The target is a helix-turn-helix DNA binding protein from Bernalvirus, possibly a single domain of it. The site considered here is made of helices and their connecting loops, with both charged and nonpolar side chains.

Target sequence: MHGRYGGSRLASMQTTARMTTTPGTPPAARLVVRRGEVEERKARAGIRTDEELARMAGLHPTQISRVLSGHCDPGTKFVAGILYVFGPDAFEALFDVVDDNADAA

The binder is a nanobody of 118 residues, with this starting sequence: QVQLVESGGGMVQPGGSLRLSCAASGFTVSSNAMSWVRRAPGKGPEWVSTIFRIGGLTNYADSVKGRFTISRDNAKNTLYLQMNSLKPEDTALYYCAAWAANGRSTHWGQGTQVTVSS

The predicted pose of the binder on its target:
Amino acid sequence: MHGRYGGSRLASMQTTARMTTTPGTPPAARLVVRRGEVEERKARAGIRTDEELARMAGLHPTQISRVLSGHCDPGTKFVAGILYVFGPDAFEALFDVVDDNADAA
Amino acid sequence: QVQLVESGGGMVQPGGSLRLSCAASGFTVSSNAMSWVRRAPGKGPEWVSTIFRIGGLTNYADSVKGRFTISRDNAKNTLYLQMNSLKPEDTALYYCAAWAANGRSTHWGQGTQVTVSS
């Protein structure tokens, strides 16, 4: 179904204040883990398995497996445990911030 | 500027002991994971041991477990490697290493030579 008598959807969209200003969609930020960076740090530190990393980080092996495989987002305990092992300064290297509203495609 | 300076190497007979030191400046040893890595003649680098941010959390290569102990003294900002029951195959140039805060670079010292021979 069209708009009424030949009206353009572009004209209709141009009248909304949100369309004429900076992007108005609030961020939907979440953390993702950079698996490759975790693996590199495991190798440099002699950590051979995710189970060993989980033990060192005070995490359950299932939790580590699910987050590193991408089945779950990292929660506060995961982040704290990983930074406990690798140091708090590793945050930027091991985690990325993505915005689901910025077209994660 | 990050600087790591190793010392304490030398020549020792098999079965002997040495303690290596790595004095750090430009960062705090207690805030970073730090490692010892060695390079034997004709070989690539071999990871030896890591001490993690919390001083009780350590890890070792199988070839040195039970003989080597990594530690640090936060007041002196210094990393140590106590090496006991040394074997000829432990002969190598020993480096300490630290990862940069952002994880994009690794800082190395110049190394200290350990030679184990009769």

All structures and effects on binding described here come from computational prediction, not laboratory measurement. Each step makes a mutation in the template, meaning the best binder so far, and compares the two. Residues are numbered sequentially along each chain, not by an antibody scheme.

## Step 1: N59→Y

Problem: Is N59→Y, in CDR2, predicted to strengthen or weaken the complex?

Solution: Weaken it, so N59 stays. Neither version settles into a reliable position on the target, so contacts cannot explain the decline.

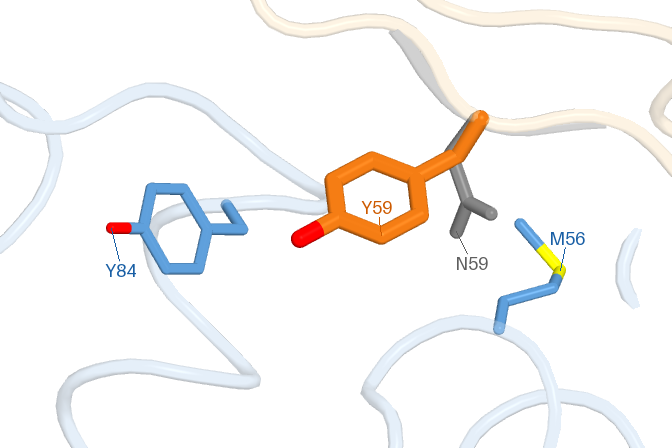
N59→Y near target M56 and Y84, with the old binder laid onto the new pose, the old side chain gray, the new one orange and target residues blue. Dashes in these pictures mark polar contacts in a single prediction; the text follows the consensus of the predictions, so the two can differ.

## Step 2: F52→M

Problem: If we introduce F52→M in CDR2, should we expect the binder to improve?

Solution: No, expect no meaningful change. The flexible, nonpolar methionine rests against target A45 and M56, but the template's placement is too uncertain for a comparison of contacts. F52 stays.

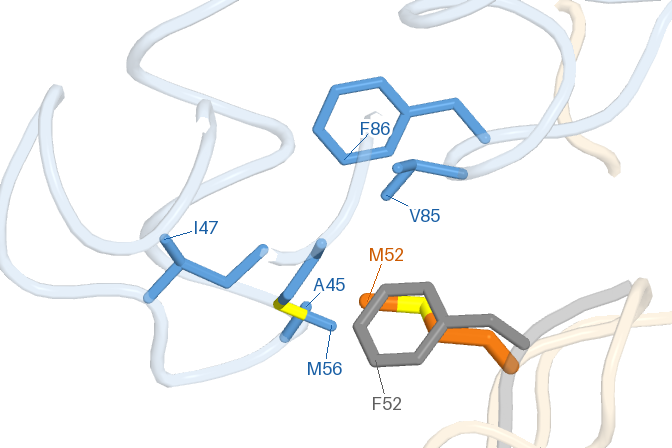
F52→M with target A45, I47, M56, V85 and F86.

## Step 3: N59→S

Problem: Up, down or flat: predicted binding after N59→S?

Solution: Down, so the template is unchanged. Serine is polar like asparagine but shorter. With no dependable pose for either design, the cause remains open.

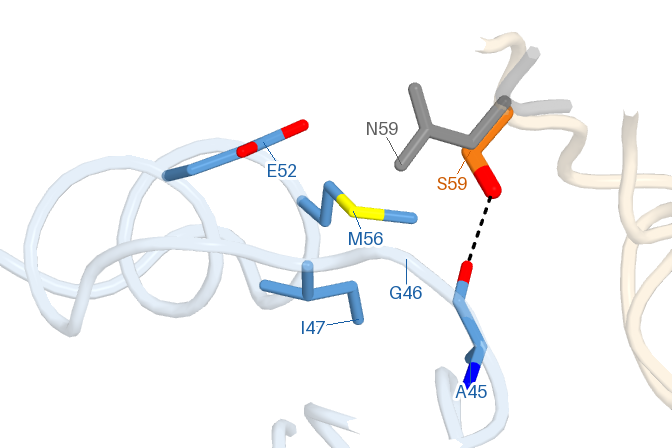
N59→S with target A45, G46, I47, E52 and M56.

## Step 4: L57→K

Problem: Where does the CDR2 variant L57→K stand against the template in predicted binding?

Solution: Behind it, and L57 stays. A charged side chain may be unwelcome in place of this nonpolar one, but neither design is placed firmly enough to tell.

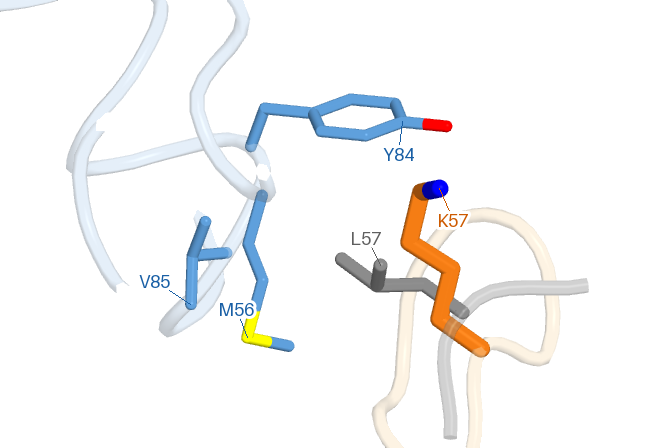
L57→K with target M56, Y84 and V85.

## Step 5: A33→I

Problem: Does A33→I, in CDR1, strengthen or weaken the modelled complex?

Solution: It strengthens it greatly. The alanine version has no settled pose, whereas I33 packs against target F86. The larger, branched side chain plausibly reaches an aromatic surface that a methyl group cannot, helping to anchor the binder. This variant becomes the template.

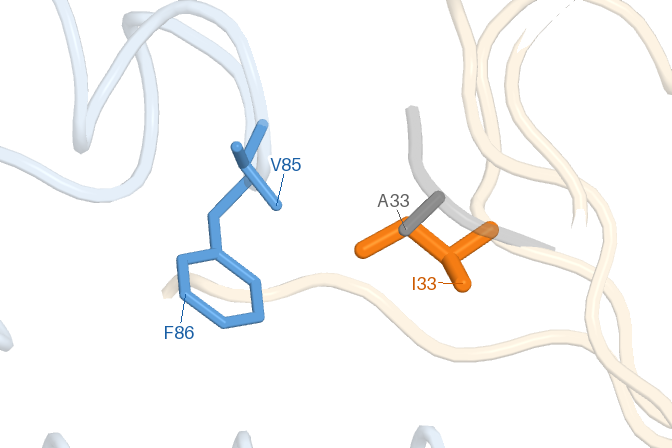
A33→I with target V85 and F86.

## Step 6: T50→F

Problem: Should we expect an improvement from T50→F in CDR2?

Solution: No, expect a steep decline. T50 sits against target A45, and with phenylalanine the binder no longer has a well-defined placement. There is probably too little room for a ring. T50 stays.

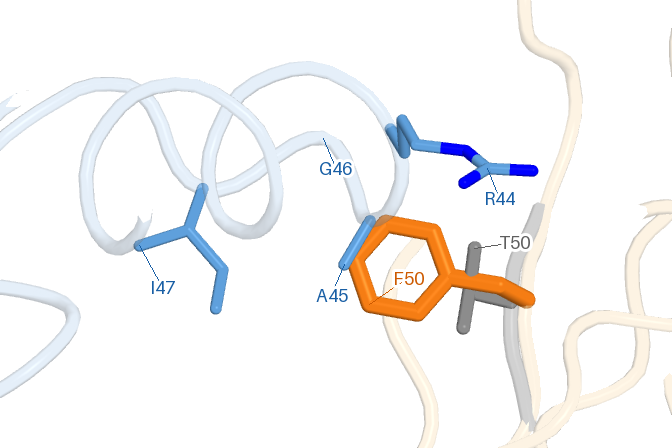
T50→F, with the variant laid onto the earlier design's pose, near target R44, A45, G46 and I47.

## Step 7: A101→S

Problem: Is predicted binding up, down or flat after A101→S in CDR3?

Solution: Down. A101 lies against target F86, and its backbone hydrogen-bonds to target R41. Serine keeps neither contact and only grazes target D89, while binder N59 loses its hydrogen bond to the backbone of target A45. A hydroxyl may suit the spot beside the aromatic ring less well than a plain methyl group. A101 stays.

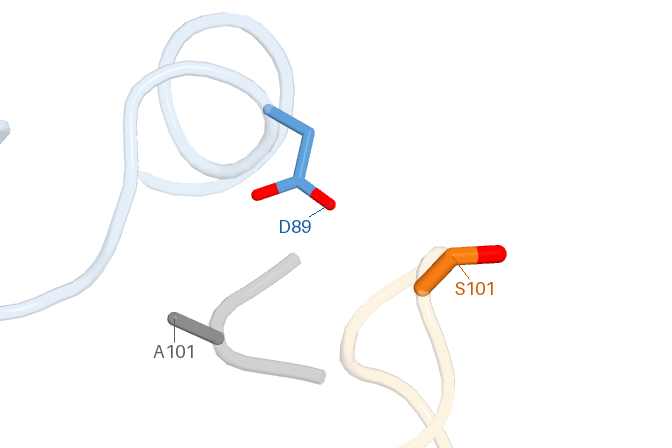
A101→S near target D89, with the old binder laid onto the new pose.

## Step 8: N102→Y

Problem: Where does N102→Y, in CDR3, place predicted binding relative to the template?

Solution: Behind it. N102 only brushes target R41, D89, A90 and A93, whereas tyrosine packs against that D89. Binder T50 gains a hydrogen bond to the backbone of target A45, binder A101 meets target A90, and the backbone of binder G103 bonds to target R44. Binder N59 loses its bond to target A45. These changes do not readily explain the decline: added contacts need not mean a better design. The template is unchanged.

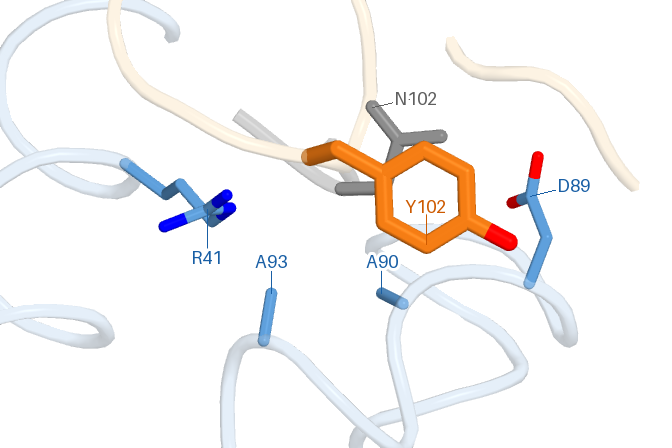
N102→Y with target R41, D89, A90 and A93.

## Step 9: F52→I

Problem: Is F52→I expected to strengthen or weaken the complex?

Solution: Weaken it severely. In this template, F52 covers a hydrophobic patch formed by target A45, I47, M56 and V85. With isoleucine, the pose becomes uncertain. Being nonpolar is apparently not enough, as the shorter, branched side chain may lack the ring's reach. F52 stays.

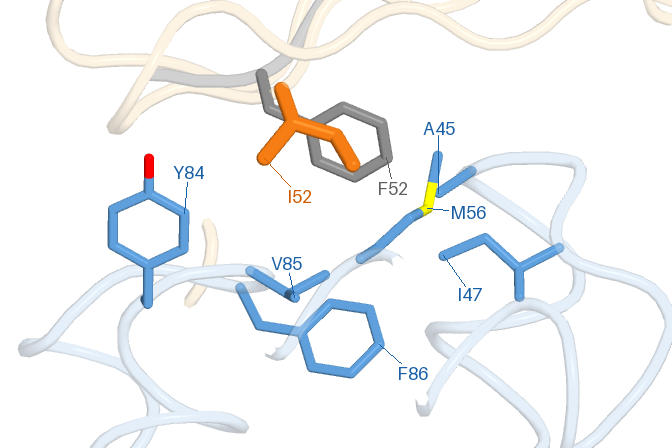
F52→I with target A45, I47, M56, Y84, V85 and F86.

## Step 10: F52→A

Problem: If we introduce F52→A, should we expect better binding?

Solution: No, expect a large drop. The ring that touches target A45, I47, M56 and V85 is cut back to a methyl group, and no reliable pose remains. Alanine probably leaves the patch unfilled, and the template keeps F52.

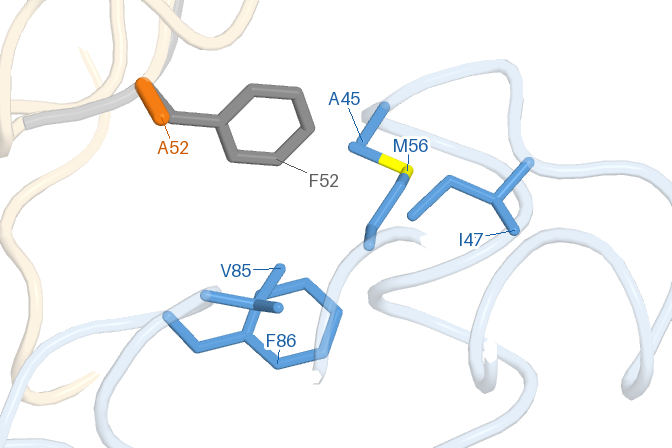
F52→A, with the variant laid onto the earlier design's pose, near target A45, I47, M56, V85 and F86.

## Step 11: I54→F

Problem: Up, down or flat: computed binding after I54→F in CDR2?

Solution: Up. I54 contacts target Y84, and phenylalanine keeps that contact while extending to target P88. The backbone of binder G55 also gains a hydrogen bond to target Y84, although binder N59 loses its bond to target A45. Aromatic rings pack well against tyrosine and proline, which may explain the gain. F54 joins I33 in the template.

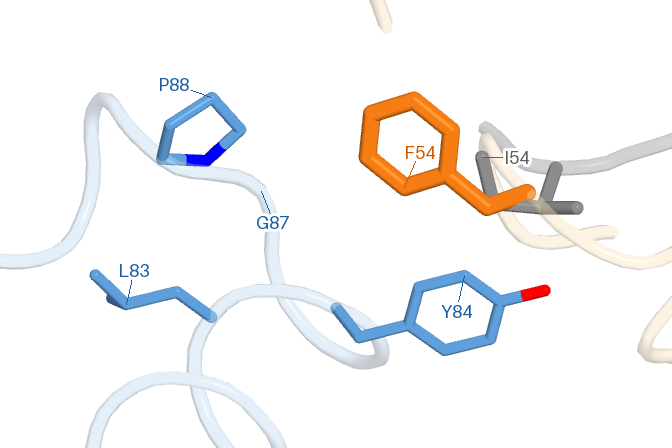
I54→F with target L83, Y84, G87 and P88.

## Step 12: F52→S

Problem: Where does the F52→S variant stand against the template in modelled binding?

Solution: Far behind. Of the ring's partners, target A45, I47, M56 and V85, serine keeps only a faint touch with the last. Binder L57 also loses its packing against target Y84, suggesting that a small polar residue here unsettles more of CDR2. F52 stays.

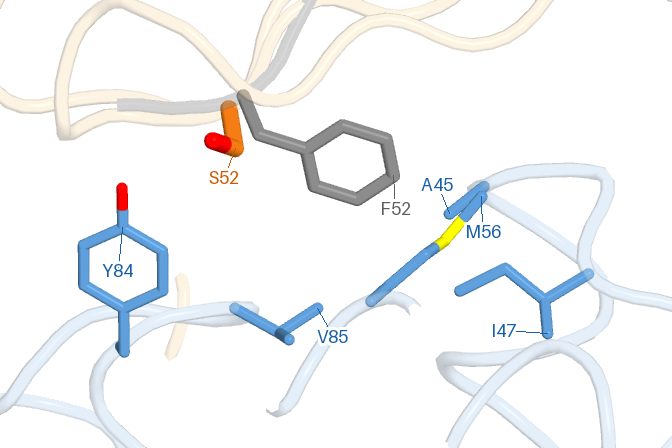
F52→S with target A45, I47, M56, Y84 and V85.

## Step 13: G55→M

Problem: Does G55→M, in CDR2, strengthen or weaken the predicted complex?

Solution: It weakens it. The backbone hydrogen bond to target Y84 disappears, methionine finds no lasting contact, and binder F54 comes away from target P88. Glycine allows backbone shapes that other residues resist, and this loop may need one. G55 stays.

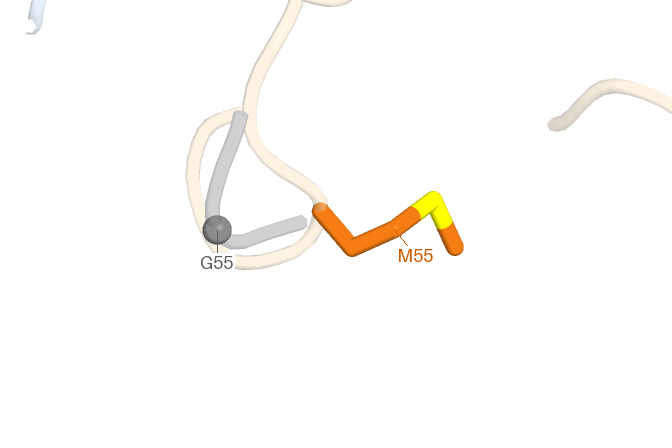
G55→M, with the old binder laid onto the new pose and no target residue near enough to draw.

## Step 14: W99→L

Problem: Should we expect W99→L, in CDR3, to improve the binder?

Solution: No, expect about the same binding. Leucine packs against target R44 and A45, as tryptophan does. The backbone of binder A100 gains a hydrogen bond to target R44, and binder A101 gains contact with target D89 and A90, without a net benefit. A smaller hydrophobic side chain seems adequate, but the template retains W99.

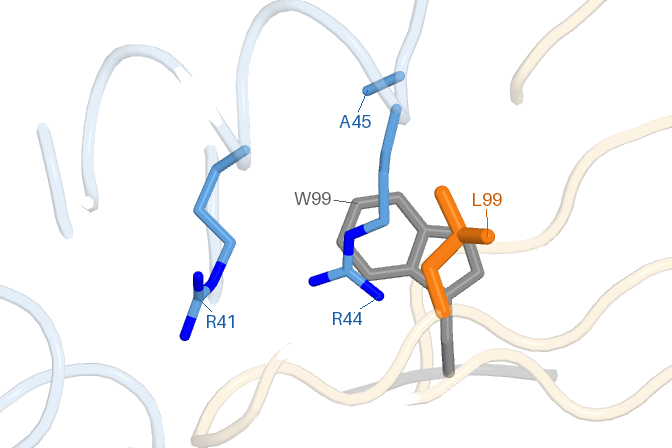
W99→L with target R41, R44 and A45.

## Step 15: N102→D

Problem: Is expected binding up, down or flat after N102→D?

Solution: Flat. Asparagine's light contacts with target R41, D89, A90 and A93 give way to a negative charge close to that D89. Like charges repel, yet no clear penalty appears, perhaps because water screens them. The mutation is not kept.

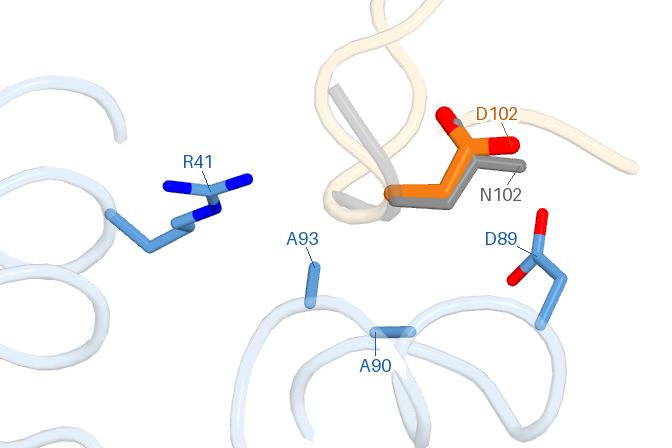
N102→D with target R41, D89, A90 and A93.

## Step 16: N102→S

Problem: Where does N102→S stand relative to the template in predicted binding?

Solution: Ahead of it. Serine sits against target D89, which asparagine only skims. Binder R104 also gains a salt bridge with target E37 and packing against target E40, despite approaching the like-charged target R41. Tyrosine also contacts target D89 and fares worse, so that contact alone is an unlikely cause. With the similarly sized aspartate making no difference, the series suggests that a smaller residue lets CDR3 settle better. S102 enters the template.

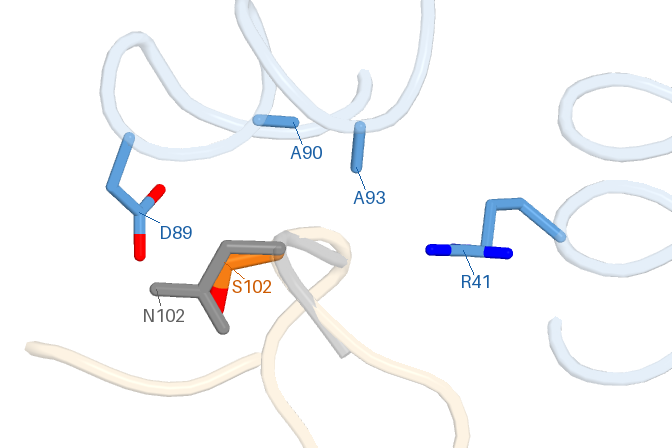
N102→S with target R41, D89, A90 and A93.

## Step 17: N59→K

Problem: Is N59→K predicted to strengthen or weaken the complex?

Solution: Neither. In this template, N59 hydrogen-bonds to the backbone of target G46. Lysine trades that bond for a salt bridge with target E52 and contact with target M56. The exchange seems even, possibly because surface salt bridges compete with water. N59 stays.

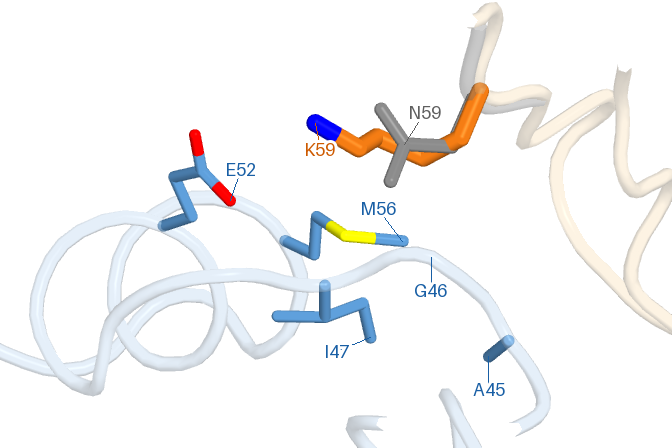
N59→K with target A45, G46, I47, E52 and M56.

## Step 18: R104→H

Problem: If we introduce R104→H in CDR3, should we expect the binder to improve?

Solution: No, expect little difference. Histidine keeps the contact with target E40 and hydrogen-bonds to target E37 and R41. Losing arginine's salt bridge with target E37 may be balanced by those bonds and by less repulsion from target R41. R104 stays.

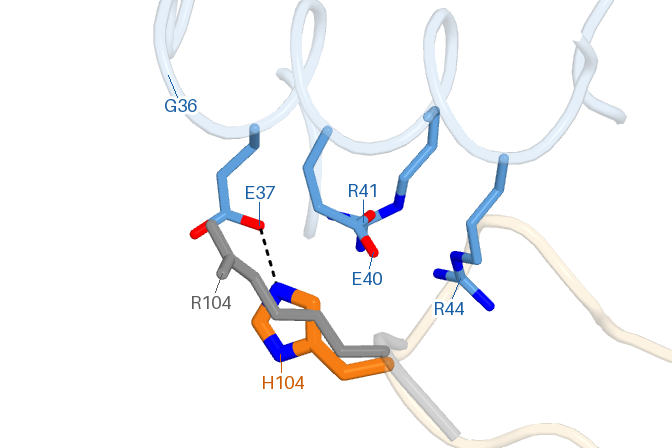
R104→H with target G36, E37, E40, R41 and R44.

## What this target wants

The best design in the series carries A33→I/I54→F/N102→S. It is predicted to bind far better than the start, and its interface is modelled with confidence.

Final sequence: QVQLVESGGGMVQPGGSLRLSCAASGFTVSSNIMSWVRRAPGKGPEWVSTIFRFGGLTNYADSVKGRFTISRDNAKNTLYLQMNSLKPEDTALYYCAAWAASGRSTHWGQGTQVTVSS

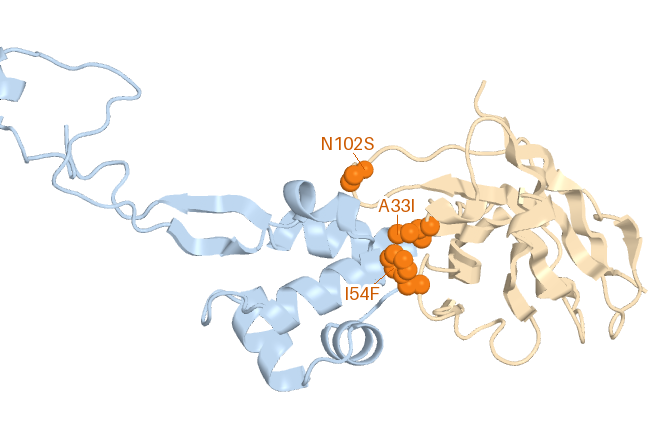
The whole final complex, with the target pale blue, the binder pale orange and the side chains that differ from the start as orange spheres.

The predictions favor a well-filled hydrophobic center. Binder I33 and A101 meet target F86, while binder F52 spans target A45, I47, M56 and V85. Position 52 appears to need a large nonpolar side chain with reach, though methionine matches phenylalanine only in a comparison made on the poorly placed starting design. Alongside, binder L57 covers target M56, Y84 and V85, aromatic F54 reaches target Y84 and P88, and G55 supplies a backbone bond.

Around this center, the predictions favor compact polar residues: binder T50 and N59 bonding to the backbone of target A45 and G46, respectively, and binder S102 beside target D89. CDR3 holds target R41 and R44 largely through backbone hydrogen bonds. Binder R53 and D62 form salt bridges with target D89 and R48, and binder W47 rests on target A45 and G46, but no step tests their worth. There is some latitude for leucine at binder position 99, lysine at 59 and histidine at 104.

On the binder, the predictions argue against isoleucine or small residues at 52, bulky rings at 50 or 102, methionine in place of G55, and serine at 101. They also disfavor lysine at 57 and tyrosine or serine at 59, although those comparisons lack a reliable pose.